The target is the Mod subunit of the type III restriction-modification enzyme EcoPI from Campylobacter, or possibly one domain of it: MTALLTTFAVYDGIKLTDEPKRVDLEGYEGYYAQKKLYLINENFNGKNLKALVEKIDSDKEFAPEKIVIYEPSFESSRWRELDEVIKNYANKKNLQISLIARH

The starting binder is an antibody Fv: VH: QVQLVQSGAEVKKPGASVKVSCKASGYTFTSYNIHWVRQAPGQGLEWMGEIIPKDGTTNYNEKFNTRVTMTRDTSTSTVYMELSSLRSEDTAVYYCVLDGLAKLDIGGAYWGQGTTVTVSS VL: DIQLTQSPSFLSASVGDRVTITCSASTSVLLMEWYQQKPGKAPKLLIYTTDKLASGVPSRFSGSGSGTEFTLTISSLQPEDFATYYCHQSLYLPLTFGQGTKLEIK

Here is the predicted structure of the unmutated complex.
């Protein structure tokens, strides 16, 4: 677990015994624990976003309520797309999903 | 088994209003949004708006925003679409649509049988 | 509003033919859906999330695409496939449909 991931997880109150698990999004690695998804790596793209939506729909054990990004890893156009898609998707599915950008 | 059953056909005069009902069954009513889509004779599909049954929040297509009202009754698992100030171009089949897409175990959308509304003088 | 433009609007084909219908979006769209509609009936979902078959849909149907260009393909037409086909985007308000492609028997 990178220092950045650990810092974000501790800030969110994730227990030391609940280490975030790796999540594959069509070749992009995210990290998931306690209904929080961390997207900290570079090169998040449209196919990864499609995979994210598909995983929320298909995997009953994957139900993020908060998605945290490391903002420096995202181009501004990609961050805006992610925000728009998650907002619209949550509305479509009657879900509550917050998107949080961290530096 | 998911079902959407709509009210029967309506014949209206210009300037009147119509209220179409859509009774849902076979799933948890407050878990999924209901959309309304219409189709004029020989024409394509047109999205009118949606309602979120949990709290009654609506999102309308701006084309209809001043004339459409969508409501729901959670005790009867029923949604309603009311279109006012009817015109001849509102003659169409009106569908309620359950947005249950992209679920692993369902993989589909559910449409009511349609309600024909005819507006003629 | 995201305009969806289908090509062709009208297509005549024979049983056994391979058919391709294209949907062009006025701006980038993450996900596309495809519907089949027969006269007097409600539309039936064929493809969701761009490339996934809905339940009970035959494998001769397939979807693909990304960005602004999306495609529905029927690999070998059957008599029951003669219908009108619509692309649909259901992620960005207001929701929109393509104008339809009517597929008729030659």
């Amino acid at each position: 677990m990178t220092a950045l991931l650990t810092t974000f997880a501790v800030y969110d109150g994730i227990k030391l015994t609940d280490e975030p698990k790796r999540v594959d999004l069509e070749g992009y690695e995210g990290y998931y624990a306690q209904k929080k998804l961390y997207l900290i790596n570079e090169n998040f793209n449209g196919k990864n976003l499609k995979a994210l939506v598909e995983k929320i729909d298909s995997d009953k054990e994957f139900a993020p309520e908060k998605i945290v990004i490391y903002e420096p890893s995202f181009e501004s156009s990609r961050w805006r797309e992610l925000d728009e898609v998650i907002k619209n998707y949550a509305n479509k599915k009657n879900l509550q999903i917050s998107l949080i950008a961290r530096h | 088994q998911v079902q959407l059953v709509q009210s029967g056909a309506e014949v209206k005069k210009p300037g009147a209003s119509v209220k179409v009902s859509c009774k849902a069954s076979g799933y948890t009513f407050t878990s999924y949004n209901i959309h309304w889509v219409r189709q004029a004779p020989g024409q394509g599909l047109e999205w009118m708006g949606e309602i979120i049954p949990k709290d009654g929040t609506t999102n309308y297509n701006e084309k209809f925003n001043t004339r459409v009202t969508m409501t729901r009754d959670t005790s009867t698992s029923t949604v309603y679409m009311e279109l006012s100030s009817l015109r001849s171009e509102d003659t169409a089949v009106y569908y309620c649509v359950l947005d249950g897409l992209a679920k692993l175990d369902i993989g589909g959308a559910y449409w009511g049988q349609g309600t024909t509304v005819t507006v003629s003088s | 509003d995201i305009q969806l433009t289908q090509s062709p609007s009208f297509l005549s084909a024979s049983v056994g033919d391979r058919v391709t219908i294209t949907c062009s979006a006025s701006t980038s769209v993450l996900l596309m859906e495809w519907y089949q509609q027969k006269p007097g009936k409600a539309p039936k979902l064929l493809i969701y999330t761009t490339d996934k078959l809905a339940s009970g849909v035959p494998s001769r149907f397939s979807g693909s695409g990304s960005g602004t260009e999306f495609t529905l393909t029927i690999s070998s037409l059957q008599p029951e496939d003669f219908a009108t086909y619509y692309c649909h985007q259901s992620l960005y308000l207001p929701l929109t449909f393509g104008q339809g492609t009517k597929l008729e028997i030659k």

The site is largely helical and spans two stretches of the target. One, from Gly46 to Ala63, presents Leu49, Lys50, Glu54, Asp57 and Ser58. The other, from Glu81 to Leu95, presents Val85 and Tyr89, followed by the polar run Asn91, Lys92, Lys93 and Asn94. Numbering is sequential along each chain, and antibody residues are marked heavy or light. All structures and binding effects are predictions from computer models, not measurements. Each round is compared with the baseline, the best design up to that point.

Round 1 tests light Leu91Lys in CDR-L3, where the leucine rests against target Val85 and Tyr89 and its backbone hydrogen-bonds to Asn88. Predicted binding is much weaker, and the baseline stands. The variant has no reliable placement on the target, plausibly because a charged amine is costly to bury against this hydrophobic patch.

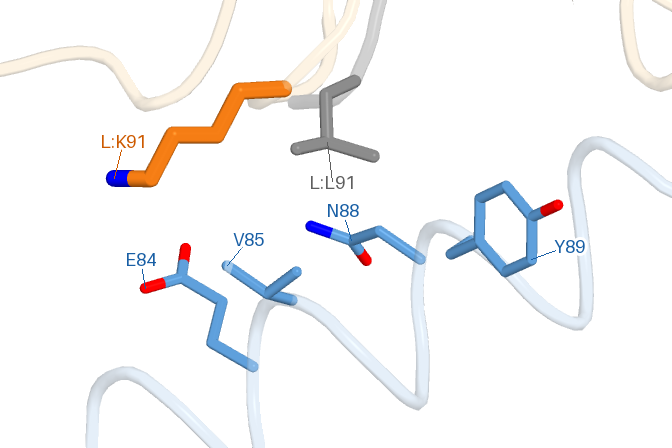
Light Leu91Lys is overlaid on the baseline pose near target Val85, Asn88 and Tyr89, with the old side chain gray, the new one orange and target residues blue. Here and below, any dashes link polar atoms that lie close in one sampled model; a bond that most other predictions lack is treated as absent in the text.

Round 2 combines heavy Asn33Asp + light Leu91Ser. The asparagine, in CDR-H1, lies against target Lys92 and hydrogen-bonds to the backbone of Asn91 and Lys92, while the leucine covers Val85 and Tyr89. The pair ranks far lower and is dropped. No dependable complex emerges. Aspartate lacks the amide's hydrogen-bond donor and serine offers little nonpolar surface, so either could be responsible.

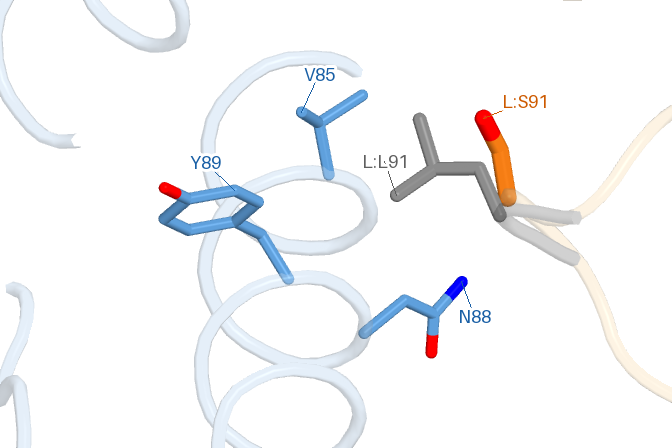
Light Leu91Ser is overlaid on the baseline pose beside target Val85, Asn88 and Tyr89.

Round 3 introduces heavy Thr30His + Asn59His + Leu101Met. The threonine and leucine make backbone hydrogen bonds to target Asn94 and Lys93, respectively, and the asparagine only grazes Asn91. This combination is predicted to improve binding and becomes the baseline. The histidines repeat their predecessors' contacts, whereas heavy Met101, in CDR-H3, trades its hydrogen bond for contact with target Asp57, Tyr89 and Lys92. A flexible side chain may fit better here, although its contribution is not isolated.

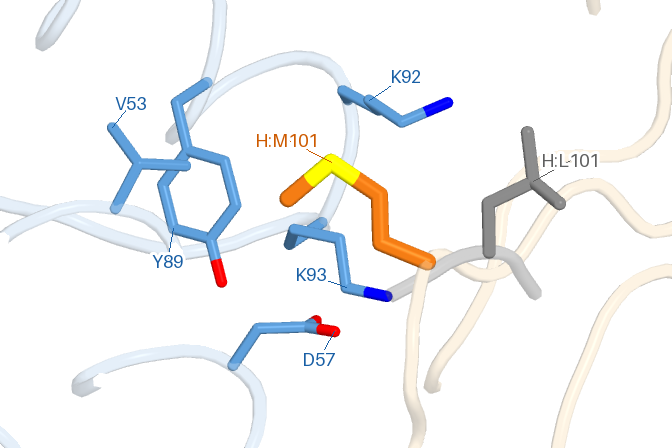
Heavy Leu101Met is shown among target Val53, Asp57, Tyr89, Lys92 and Lys93.

Round 4 makes light Leu30Lys in CDR-L1, at a leucine that nestles against target Leu49, Lys50 and Val85. The variant is predicted to bind worse and is set aside. The antibody adopts a different pose, with the new lysine touching target Thr6. The original patch, largely nonpolar and bordered by a lysine, probably disfavors another positive charge.

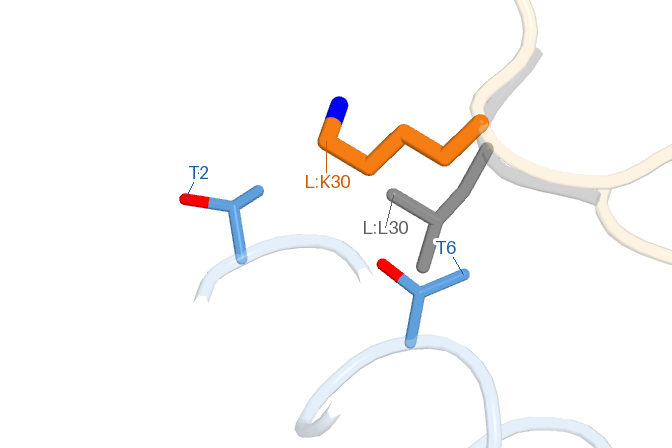
Light Leu30Lys is shown near target Thr2 and Thr6, with the earlier binder overlaid on the new pose.

Round 5 joins heavy Asp99Ala + light Leu30Thr + light Ser90Thr. The aspartate forms a salt bridge with target Lys92, the serine hydrogen-bonds to that same lysine, and the leucine covers Leu49, Lys50 and Val85. The set is predicted to impair binding severely and is not kept. Its position on the target is uncertain. Loss of the charge pair, reduced hydrophobic cover and crowding around Lys92 are all possible causes.

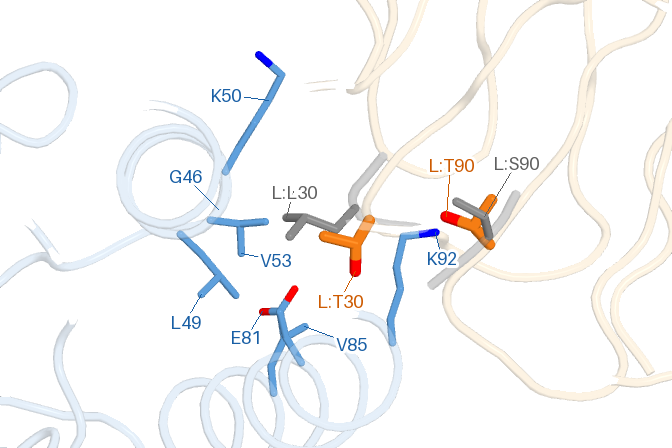
Light Leu30Thr + Ser90Thr are overlaid on the baseline pose near target Leu49, Lys50, Val85 and Lys92.

Round 6 applies heavy His59Asn, restoring the original CDR-H2 residue in place of a histidine that just brushes target Asn91. It ranks higher and is carried forward. The asparagine has no persistent target contact, but CDR-H3 shifts: heavy Gly100 gains a backbone hydrogen bond to target Lys93, and heavy Ala102 bonds to the Asp57 backbone and touches Ser58. Meanwhile heavy Met101 leaves target Tyr89 and Lys92, and light Lys52 loses a salt bridge to Glu54. The benefit appears indirect, and it suggests that the gain in round 3 came from the other replacements.

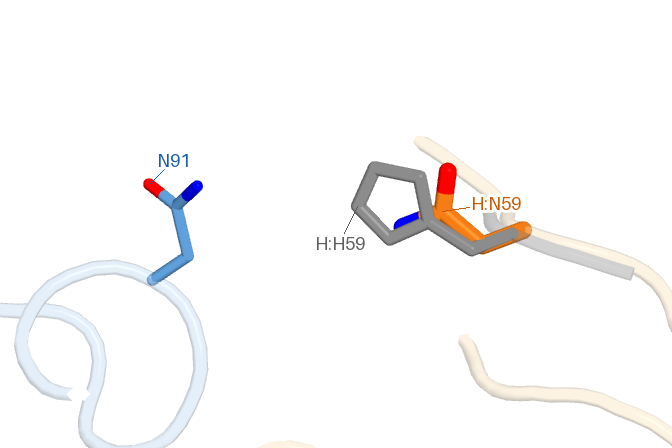
Heavy His59Asn is shown beside target Asn91.

Round 7 examines heavy Asp99Gly. This CDR-H3 aspartate now lies against target Lys92 and forms salt bridges with both Lys92 and Lys93. Predicted binding falls sharply, so the aspartate stays. The model cannot place the variant with confidence. The likely cause is that the adjacent lysines lose a counter-charge, though glycine may also loosen the loop.

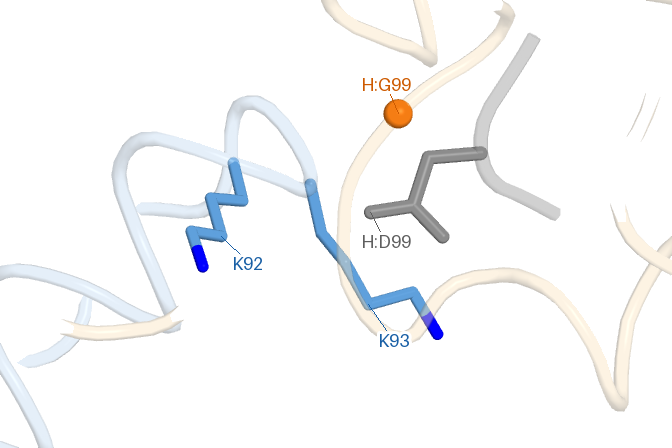
Heavy Asp99Gly is shown with target Lys92 and Lys93.

Round 8 tests heavy Ala102Arg, where the alanine hydrogen-bonds through its backbone to target Asp57 and touches Ser58. The variant is predicted to bind better and becomes the baseline. Arginine preserves those interactions and also lies against Asp57. Added contact and a positive charge near an acidic residue probably help, although no salt bridge appears at this stage.

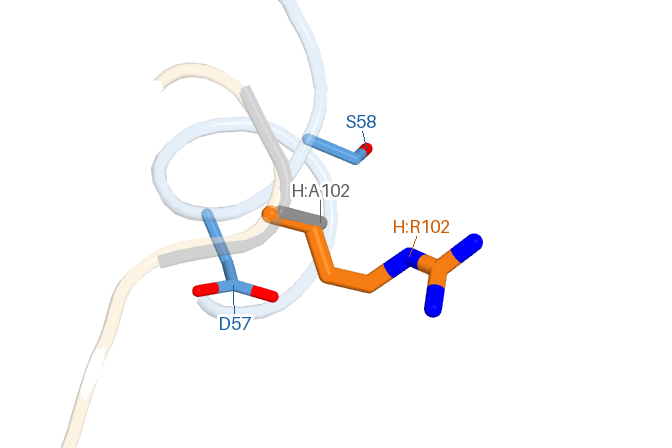
Heavy Ala102Arg is shown with target Asp57 and Ser58.

Round 9 makes light Lys52His in CDR-L2, where the lysine sits close to the like charge of target Lys50. The replacement ranks far lower and is discarded. Histidine makes only glancing contact with target Glu54, while heavy Met101 loses contact with Ile56 and heavy Arg102 loses its bond to the Asp57 backbone. The local contacts do not explain these distant losses.

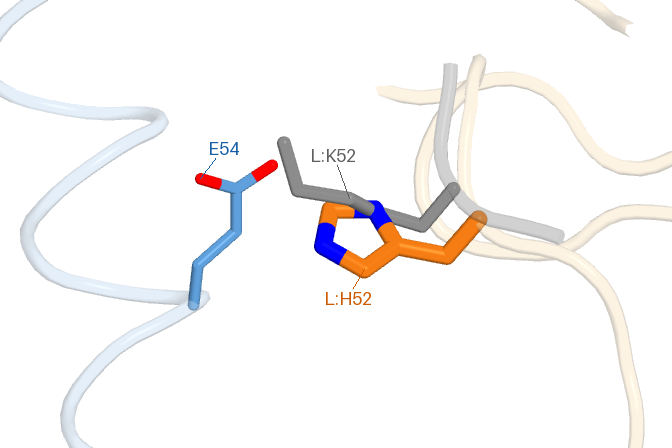
Light Lys52His is shown beside target Glu54.

Round 10 introduces light Leu31Ala at a CDR-L1 leucine that leans on target Lys50. Predicted binding is much weaker, and leucine is retained. No consistent binding arrangement is found. Alanine may be too short to cover the lysine's hydrocarbon stem or to support the surrounding loop.

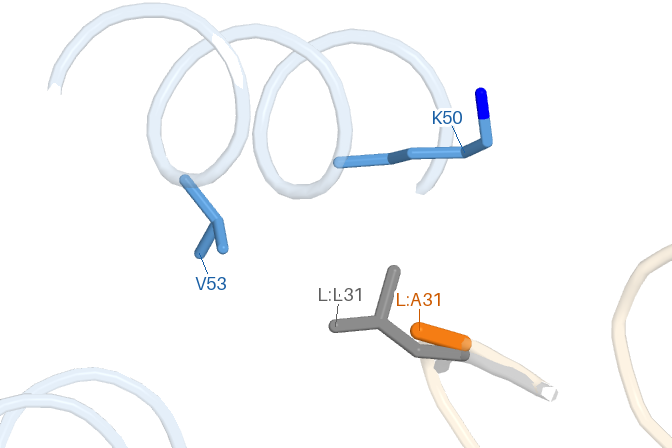
Light Leu31Ala is overlaid on the baseline pose near target Lys50 and Val53.

Round 11 pairs heavy Asp99Tyr + Gly100Thr. The aspartate bridges target Lys92 and Lys93, and the glycine backbone hydrogen-bonds to Lys93. Together the replacements are predicted to impair binding greatly, and neither is kept. The complex is poorly defined, as in the other variants lacking this aspartate. The missing charge is a likely cause, but added bulk at either position could contribute.

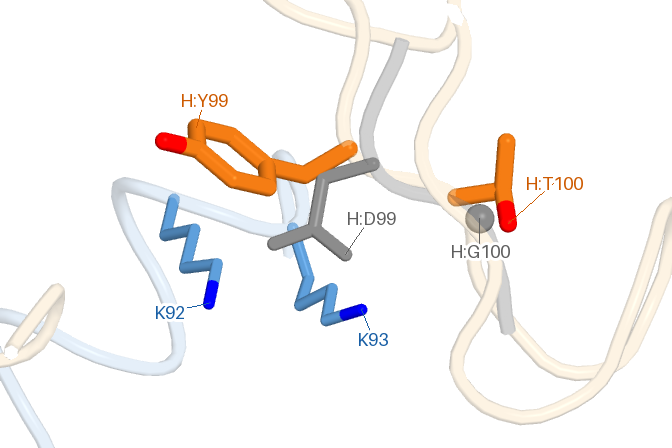
Heavy Asp99Tyr + Gly100Thr are shown with target Lys92 and Lys93.

Round 12 changes that glycine alone, as heavy Gly100Tyr, at the backbone link to target Lys93. The variant ranks lower, leaving the baseline unchanged. The hydrogen bond survives, so the contacts offer no clear explanation. The loop may favor glycine's small size or conformational freedom.

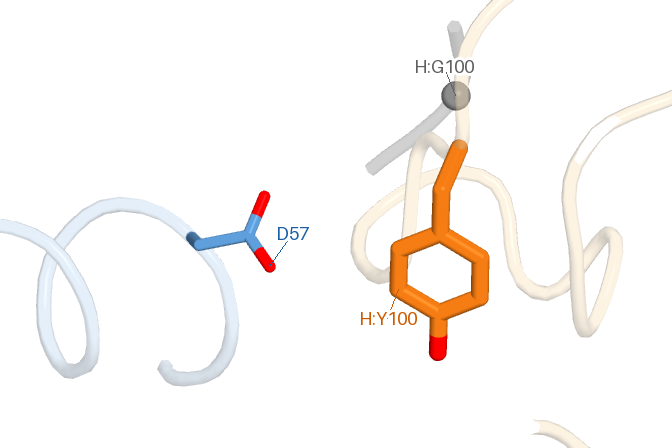
Heavy Gly100Tyr is shown near target Asp57.

Round 13 tests light Leu30Tyr, with the leucine now touching target Gly46, Leu49, Lys50 and Val85. It is predicted to bind worse and is not adopted. Tyrosine reaches target Glu81 and hydrogen-bonds to it but gives up Lys50. Elsewhere, heavy Glu50 loses a hydrogen bond to target Asn91, and light Ser90 loses its backbone bond to Lys92. Satisfying the hydroxyl may draw the antibody away from these partners.

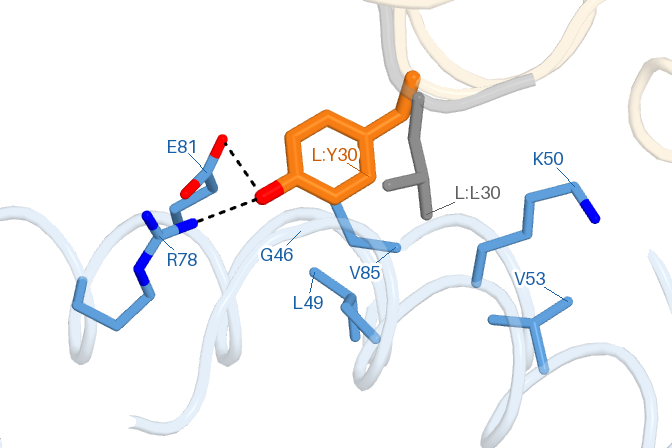
Light Leu30Tyr is shown among target Gly46, Leu49, Lys50, Glu81 and Val85.

Round 14 makes heavy Arg102Gly, replacing a residue that lies against target Asp57 and Ser58 and bonds to Asp57 through its backbone. Predicted binding is far weaker, so arginine remains. Glycine merely skims target Asp57 and Lys93, and heavy Gly100, Met101 and Lys103 lose their contacts with Lys93, Ile56 and Ser58, respectively. Because alanine also supported the backbone bonds, excess flexibility probably matters alongside the lost charge.

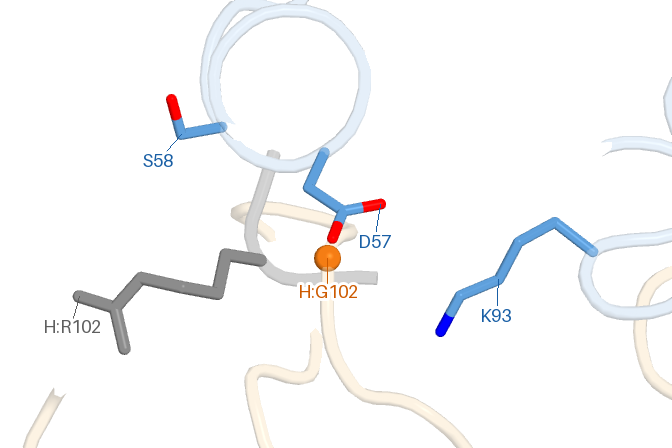
Heavy Arg102Gly is shown with target Asp57, Ser58 and Lys93.

Round 15 applies heavy Asn33Asp by itself, at the residue bonded to the backbone of target Asn91 and Lys92. The variant ranks far lower and is rejected. The new aspartate and heavy Asp99 both touch target Lys92, but the bonds to the backbone disappear. The likely reason is that asparagine can donate hydrogen bonds to carbonyl oxygens and a carboxylate cannot. This replacement could therefore account for round 2 on its own.

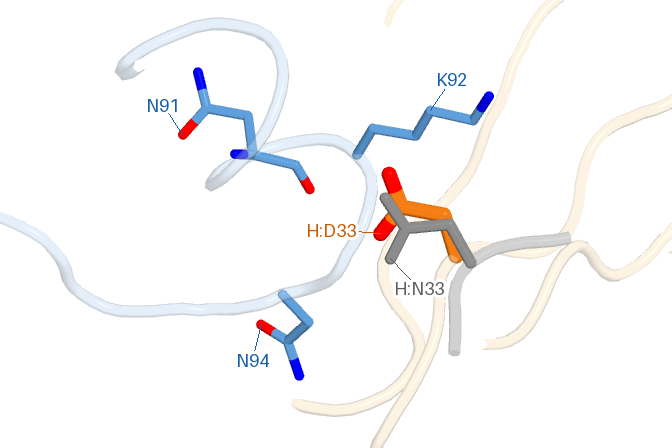
Heavy Asn33Asp is shown with target Asn91, Lys92 and Asn94.

Round 16 combines light Leu30Ile + Ser90His. The leucine spans target Gly46, Leu49, Lys50 and Val85, and the serine hydrogen-bonds to Lys92 through both side chain and backbone. The pair is predicted to bind much worse and is dropped. Isoleucine retains only Leu49 and Val85, while histidine touches Lys92 without bonding to it. Light Leu31 and Tyr92 gain contact with target Val53 and Val85, but heavy Glu50 and light Leu91 lose Asn91 and Asn88. Either the narrower cover or the missing hydrogen bonds could underlie the decline.

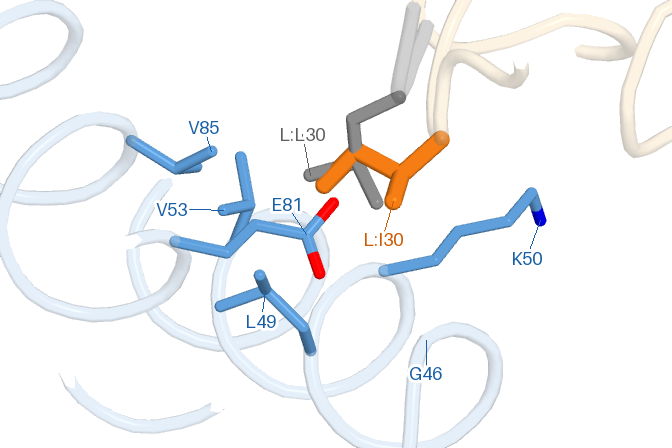
Light Leu30Ile is shown among target Gly46, Leu49, Lys50 and Val85.

Round 17 joins heavy Ile52Lys + light Leu30Phe. The isoleucine, in CDR-H2, has only marginal contact with target Asn91 and Asn94, and the leucine covers Gly46, Leu49, Lys50 and Val85. Predicted binding is stronger, and both replacements are kept. The lysine hydrogen-bonds to the side chain and backbone of target Asn91, while phenylalanine preserves the leucine's contacts without tyrosine's hydroxyl. Light Lys52 gains contact with target Glu54, and light Leu91 loses its backbone bond to Asn88. The new polar bonds and the larger nonpolar surface may both help, but their effects are not separated.

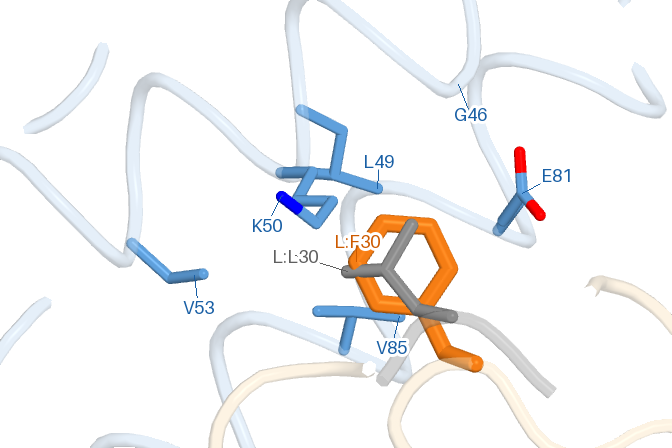
Light Leu30Phe is shown among target Gly46, Leu49, Lys50 and Val85.

This design is the best overall, with a confidently modelled interface and far stronger predicted binding than the start. It carries heavy Thr30His + Ile52Lys + Leu101Met + Ala102Arg and light Leu30Phe: VH: QVQLVQSGAEVKKPGASVKVSCKASGYTFHSYNIHWVRQAPGQGLEWMGEIKPKDGTTNYNEKFNTRVTMTRDTSTSTVYMELSSLRSEDTAVYYCVLDGMRKLDIGGAYWGQGTTVTVSS VL: DIQLTQSPSFLSASVGDRVTITCSASTSVFLMEWYQQKPGKAPKLLIYTTDKLASGVPSRFSGSGSGTEFTLTISSLQPEDFATYYCHQSLYLPLTFGQGTKLEIK

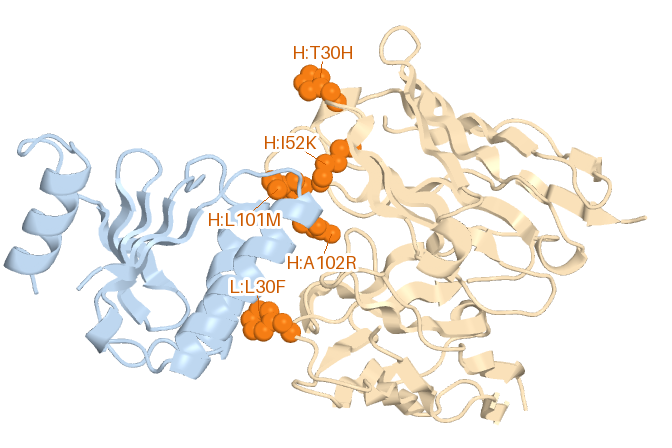
The whole final complex shows the target in pale blue and the binder in pale orange, with side chains that differ from the start as orange spheres.

The predictions favor a binder that surrounds target Lys92 and Lys93 with acidic and polar groups: heavy Asp99 and light Glu33 for salt bridges, and light Ser90 for a hydrogen bond. Around target Asn91 they favor donors, namely heavy Asn33 and probably heavy Lys52. At target Asp57 and its neighbors, they favor a CDR-H3 with a small heavy Gly100, a nonpolar Met101, and basic Arg102 and Lys103. Both basic residues bond to the target backbone, and in the final model the arginine also forms a salt bridge with Asp57.

On the light chain, the predictions favor substantial hydrophobic side chains: phenylalanine or leucine at 30 against target Leu49 and Val85, leucine at 31 against Lys50, and leucine at 91 against Val85 and Tyr89. Light Lys52, beside target Glu54, is preferred to histidine despite the nearby Lys50. They disfavor lysine at light 30 or 91, tyrosine at light 30 or heavy 100, alanine at light 31, aspartate at heavy 33, histidine at heavy 59, glycine at heavy 102, and loss of the acid at heavy 99.